# Fitting a nanobody to a helical site on an integrase

This site on an integrase from Pseudomonadota mixes greasy side chains with charged and polar ones across several helices and loops. A binder has to cover the former while compensating the latter for any water they lose. Here a nanobody takes on that problem, with each variant compared against the parent, the best design so far. All structures and effects on binding are computed, so treat them as plausible estimates rather than measurements.

Target: MVLNEVFGLLKSIGAVRSESEFSKDWLGRSECYLRSLRFVGTEPSISTIAVCASKLQHYGKRMCATHEHEYLGKRFLSLAEQCHAYINSTAEQTWMASL

Starting nanobody: QVQLVESGGALVQPGGSLRLSCAASGFTFSESSMRWYRQAPGKEREWVATIFGFIGETAYEDSVKGRFTISRDDARNTVYLQMNSLKPEDTAVYYCAKDEKLHEDGGIRHSWGQGTQVTVSS

Predicted structure:
Amino acid sequence: MVLNEVFGLLKSIGAVRSESEFSKDWLGRSECYLRSLRFVGTEPSISTIAVCASKLQHYGKRMCATHEHEYLGKRFLSLAEQCHAYINSTAEQTWMASL
Amino acid sequence: QVQLVESGGALVQPGGSLRLSCAASGFTFSESSMRWYRQAPGKEREWVATIFGFIGETAYEDSVKGRFTISRDDARNTVYLQMNSLKPEDTAVYYCAKDEKLHEDGGIRHSWGQGTQVTVSS
């Protein structure tokens, strides 16, 4: 799941310190959001993935402006692309199911 | 508390090799991205190399690509910088760093070690 990869990367650079902090501060959800998804066995909402993608793009673009952070910036942008792919796939499943 | 202690700096001749070490404590080392920076006299500190936590991917500043190798030993909580084909322009104090905080502008605040001097001269 793309959110797990995003969490690991953010933790490795000190952007978040825990899964609760990732859920609350990065995703803008309850601090138990990711734990609840695992417990119930449900997928993250499209709006949550969209917020994550937007933040990844924001920081990724700024990081790419310097050689120091360019590699990390590209990783952020790549993960944002994965978030967008998830959104597109989920939307496609919705409208194709109406056929 | 985060502690980073660099060692291995020395005076070497051009074309020589040197291996720097950074002993780390006070955090979960295997999960953290670690970096090397350097600062020559009268210049700003500049990024040299990064090794990411978990998967060990690496990135290098263009001028050191192919000559320097960053690596880590998670069992010893140590990050290394192997420096080959050293040039006088590599003369600097070398710093180990741990990423601490991502700022809104994309900048990253670091915890720093004390530095170790590398001097390349004939």

Numbering is sequential along each chain, with no antibody scheme. Replacements are always in the binder.

1. In CDR3, His103, Asp105 and Gly107 graze target Tyr59, Arg62 and His69, respectively. Is His103Leu + Asp105Asn + Gly107Met affinity-enhancing, affinity-reducing or neutral? Prediction: affinity-enhancing, and this becomes the parent. Met107 rests against target His69, while the other two remain peripheral. Binder Leu102 gains contact with target Trp26, though binder Glu104 loses a hydrogen bond to target His58. No single replacement can take the credit.

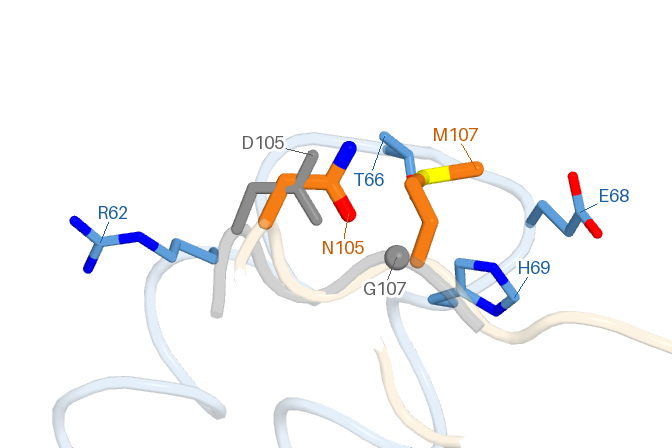
Gly107Met and Asp105Asn near target Arg62 and His69, with old side chains gray, new ones orange and target residues blue. These views use one predicted model apiece and draw its polar contacts as dashes; the text counts only contacts that most of the models share.

2. Lys101 brushes target Ile13 and Gly14, Leu103 brushes Tyr59, and Gly106 lies near Tyr59, Arg62, Met63 and His69. How does Lys101Ser + Leu103Ile + Gly106Asp affect binding? Prediction: negative, strongly so. Ser101 gains a backbone hydrogen bond to target Ile13, but Ile103 has no stable contact, and binder Leu102 loses target Trp26 and Phe76. The loop probably sits less snugly.

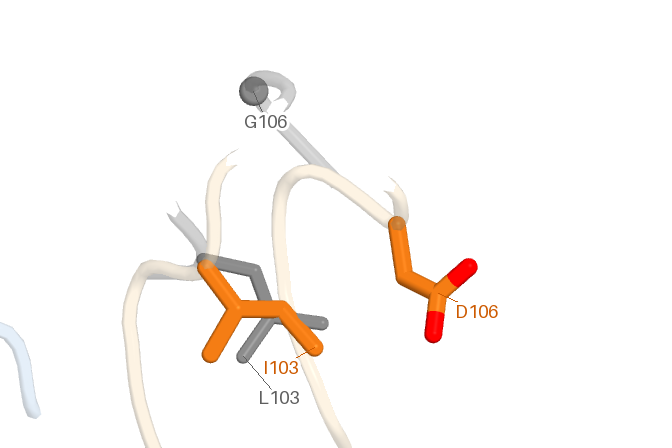
Gly106Asp and Leu103Ile, with the old binder laid onto the new pose.

3. Glu104 skims target His58, Tyr59 and Arg62. Is binding better after Glu104Asp? Prediction: no, about the same, so the parent stays. The shorter acid keeps the same charge and light contacts, suggesting that reach matters little here.

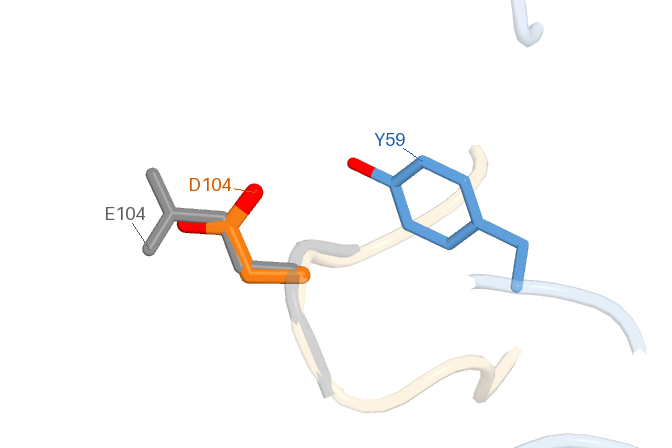
Glu104Asp beside target Tyr59.

4. Ser32 lightly touches target Ser12, Thr58 grazes Tyr71, and Gly106 borders Tyr59, Arg62, Met63 and His69. Ser32Val + Thr58Asn + Gly106Glu: keep or toss? Prediction: toss; binding is far worse, with no reliable bound arrangement. Both variants with an acid at 106 fare badly, perhaps because the loop needs glycine's small size or flexibility, but neither isolates that replacement.

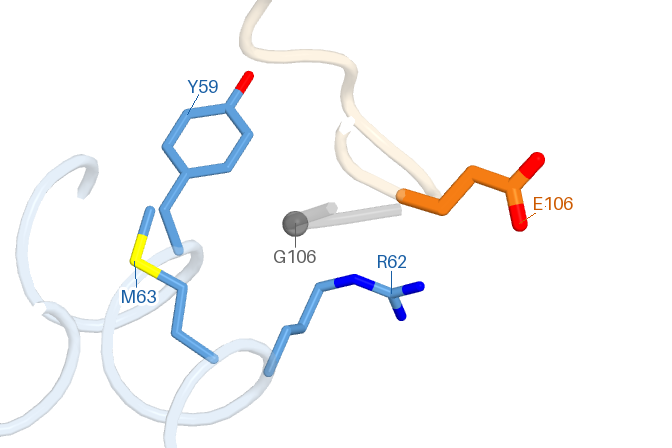
Gly106Glu near target Tyr59, Arg62 and Met63.

5. Glu31 forms a salt bridge with target Lys11, Ser33 hydrogen-bonds to Ser12, and Ile108 leans on Ile13 and His69. Say we introduce Glu31Met + Ser33Arg + Ile108Pro: gain, loss or no real change in binding? Prediction: a large loss, and the nanobody cannot be placed with confidence. Methionine cannot form the salt bridge, arginine is much bulkier than serine, and proline constrains the backbone. Any could be responsible.

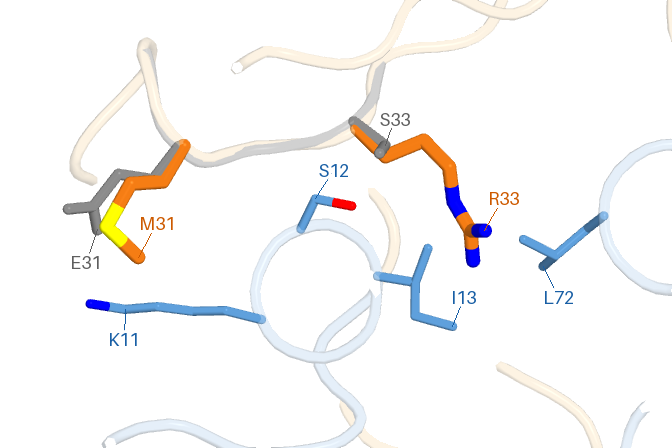
Glu31Met and Ser33Arg laid onto the earlier pose, near target Lys11, Ser12, Ile13 and Leu72.

6. Met107 lies against target His69. Does Met107Gly enhance affinity, reduce it or leave it alone? Prediction: it enhances affinity, giving a new parent. Glycine hardly reaches His69, so the contacts do not explain the gain; backbone freedom might. This also places the first variant's benefit with His103Leu, Asp105Asn or both.

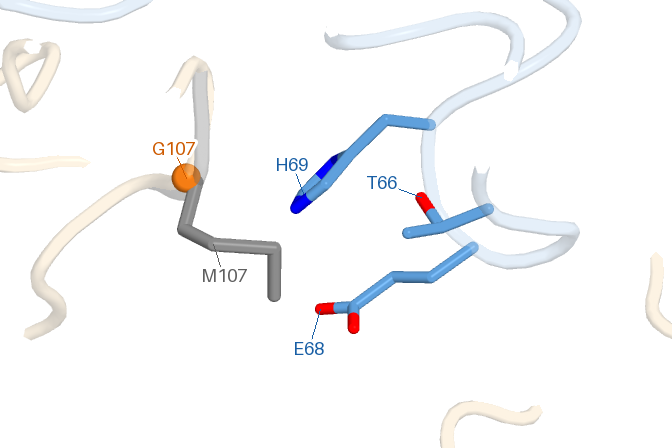
Met107Gly near target Thr66, Glu68 and His69.

7. Leu102 nestles among target Ala15, Trp26, Tyr59 and Met63. What is the effect of Leu102Val on binding? Prediction: strongly negative. Valine picks up target Ile13 but loses Trp26, and binder Ile108 comes off Ile13. One carbon shorter, valine probably cannot fill this hydrophobic pocket.

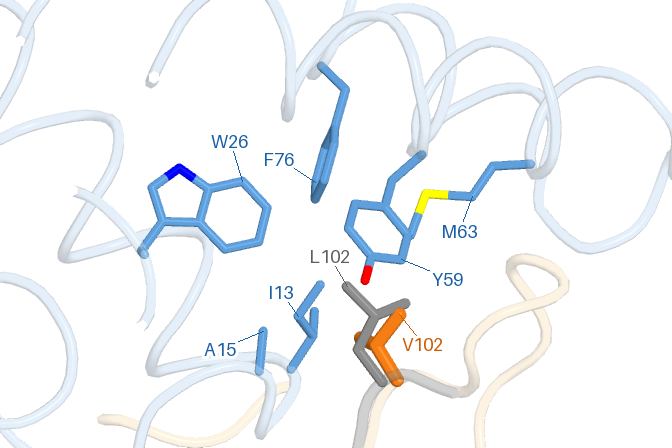
Leu102Val among target Ile13, Ala15, Trp26, Tyr59, Met63 and Phe76.

8. Arg35 grazes target Glu68, His69 and Leu72, Asn105 skims Arg62, and Ile108 rests on Ile13 and His69. Is binding better after Arg35Ser + Asn105Ser + Ile108Leu? Prediction: no, it is far worse. Leu108 adds contact with target Leu72 and a backbone hydrogen bond to His69, but binder Tyr37 loses its hydrogen bond to target Glu68, and binder Trp47 its packing there. Removing arginine's positive charge near that acid may contribute.

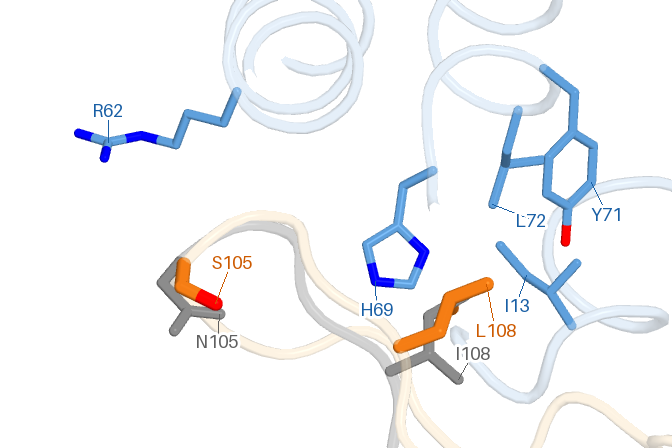
Ile108Leu and Asn105Ser near target Ile13, Arg62, His69 and Leu72.

9. In CDR2, Phe52 presses against target Tyr71 and Leu72. Keep or toss Phe52Trp? Prediction: toss; binding worsens. Tryptophan retains both partners, so the contacts give no clear reason. Its larger ring may fit less comfortably.

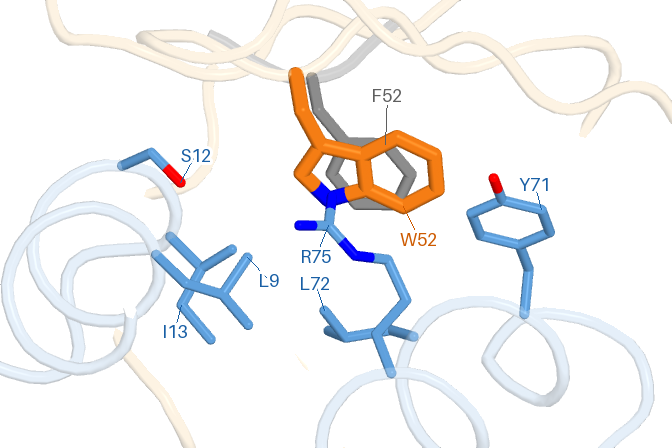
Phe52Trp near target Leu9, Tyr71, Leu72 and Arg75.

10. Asp99 sits against target Ile13. Suppose we make Asp99Glu: does binding gain, lose or hold steady? Prediction: a large loss, with no convincing complex. Since the charge is unchanged, the extra length is the likely problem, perhaps disturbing the base of CDR3.

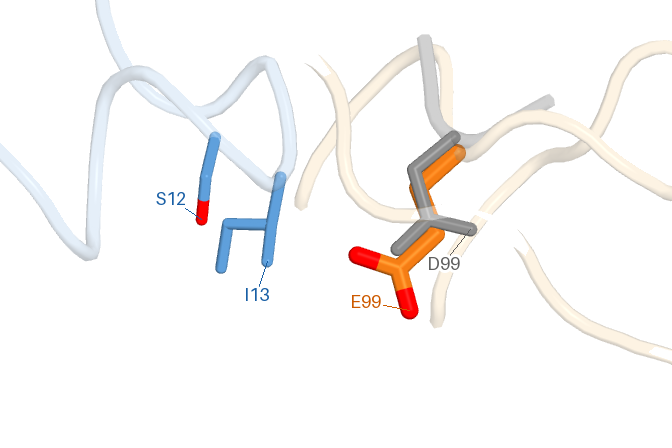
Asp99Glu beside target Ser12 and Ile13.

11. Glu57 lies against target Tyr71, hydrogen-bonds to it and forms a salt bridge with Arg75. Is Glu57Val affinity-enhancing, affinity-reducing or neutral? Prediction: sharply affinity-reducing, leaving the binding geometry uncertain. Valine's short, nonpolar side chain can make neither polar interaction, which plausibly explains the drop.

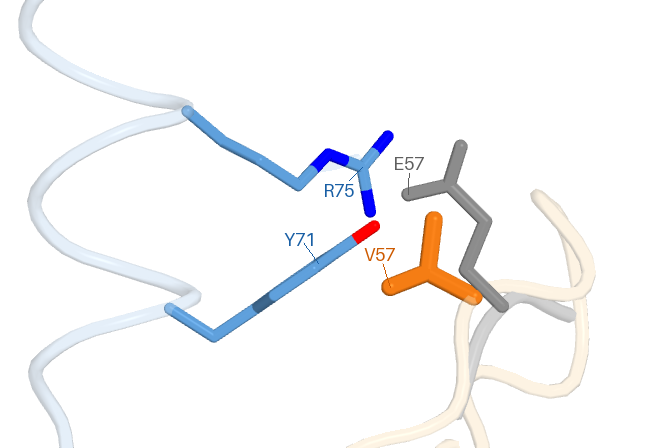
Glu57Val laid onto the earlier pose, beside target Tyr71 and Arg75.

12. Glu104 still only brushes target His58, Tyr59 and Arg62. How does Glu104Asp affect binding now that the parent has Gly107? Prediction: neutral, and the parent stays. Aspartate again makes the same glancing contacts, consistent with a position that accepts either acid.

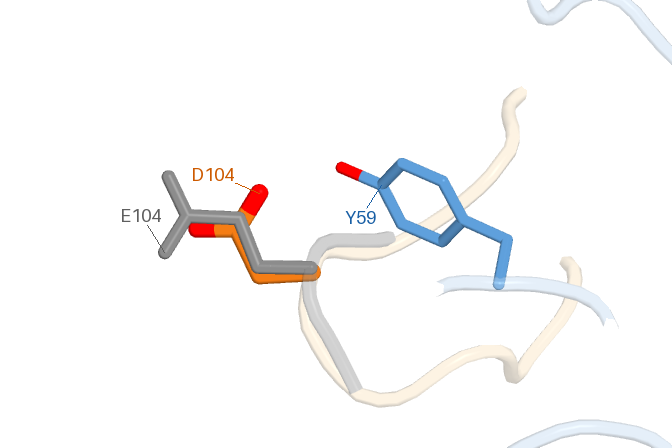
Glu104Asp next to target Tyr59.

13. Ile55 in CDR2 has no lasting contact with the target. Is binding better after Ile55Asp? Prediction: better, yes, and this becomes the parent. Asp55 forms a salt bridge with target Arg75 as binder Glu57 gives up its own, and binder Phe52 gains contact with target Leu9 and Arg75. Together these apparently outweigh the like charge of nearby target Glu5.

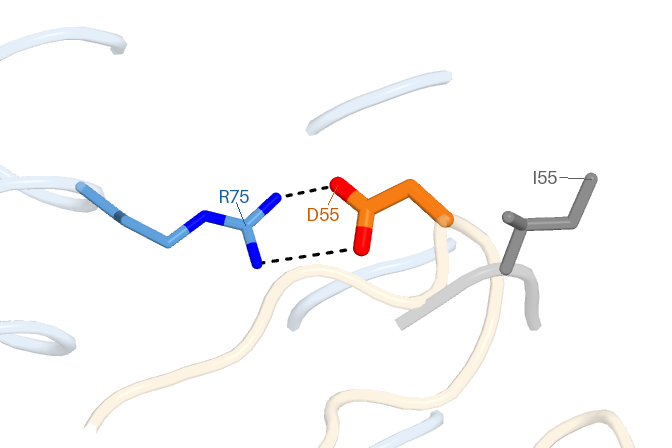
Ile55Asp beside target Arg75.

14. Ser32 grazes target Ser12, Phe52 covers Leu9, Tyr71, Leu72 and Arg75, and Asp55 pairs with Arg75. Ser32Leu + Phe52Ala + Asp55Thr: keep or toss? Prediction: toss; binding is much worse. Leu32 settles against target Ser12, but Ala52 and Thr55 only skim Tyr71. Losing both the aromatic ring and the salt bridge is the likely cost, though their shares cannot be separated.

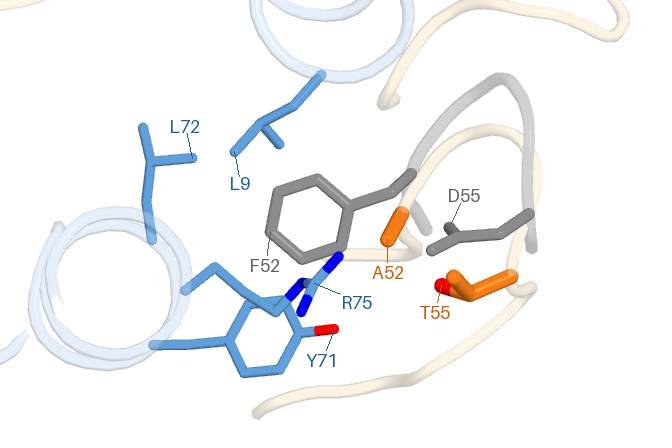
Phe52Ala and Asp55Thr near target Leu9, Tyr71, Leu72 and Arg75.

15. Leu103 just reaches target Tyr59. Say we introduce Leu103Gly: gain, loss or no real change in binding? Prediction: a loss. Glycine still grazes Tyr59, while farther away binder Phe52 loses target Leu9 and Arg75. Local contacts explain little, but glycine may loosen the loop beside binder Leu102.

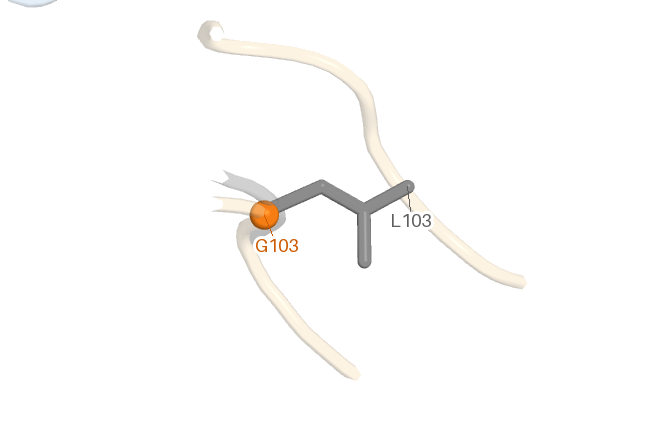
Close-up of Leu103Gly.

16. Leu102 occupies the pocket formed by target Ala15, Trp26, Tyr59 and Met63. Does Leu102Lys enhance affinity, reduce it or neither? Prediction: it greatly reduces affinity. Lysine makes no stable target contact, probably because burying its charge among nonpolar groups is costly. A new salt bridge from binder Arg35 to target Glu68 does not compensate.

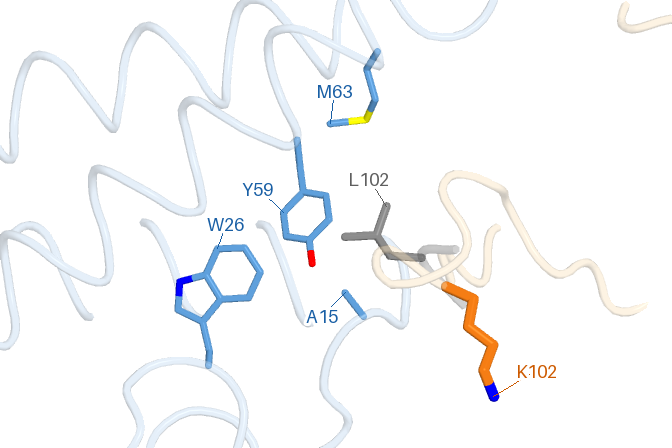
Leu102Lys with target Ala15, Trp26, Tyr59 and Met63.

The best design overall is variant 13, carrying Ile55Asp + His103Leu + Asp105Asn. It is predicted to bind far better than the start, with a confidently modelled interface.

Final nanobody: QVQLVESGGALVQPGGSLRLSCAASGFTFSESSMRWYRQAPGKEREWVATIFGFDGETAYEDSVKGRFTISRDDARNTVYLQMNSLKPEDTAVYYCAKDEKLLENGGIRHSWGQGTQVTVSS

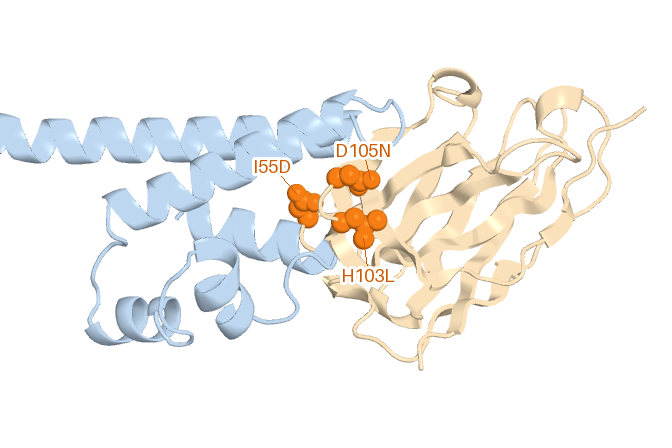
The final complex, with the target pale blue, the binder pale orange and side chains that differ from the start as orange spheres.

So what does this target want? The predictions favor closely fitted hydrophobic side chains: binder Leu102 in the pocket lined by target Trp26, and binder Phe52 against target Tyr71 and Leu72. In CDR3, they also favor the short acid Asp99, glycine over methionine at 107, and Leu103 together with Asn105. Position 104 takes either acid.

Around this core, the predictions favor binder acids at 55 and 57, facing target Arg75 and Tyr71. The best design also keeps binder Glu31, Ser33 and Ile108 on target Lys11, Ser12 and Ile13, respectively, and framework Tyr37 and Trp47 on target Glu68, though none is tested alone. The replacements to avoid are those that shorten or charge 102, enlarge 52, lengthen 99, strip the acid from 57 or put glycine at 103. With less certainty, the predictions also argue against shrinking 52 or placing an acid at 106.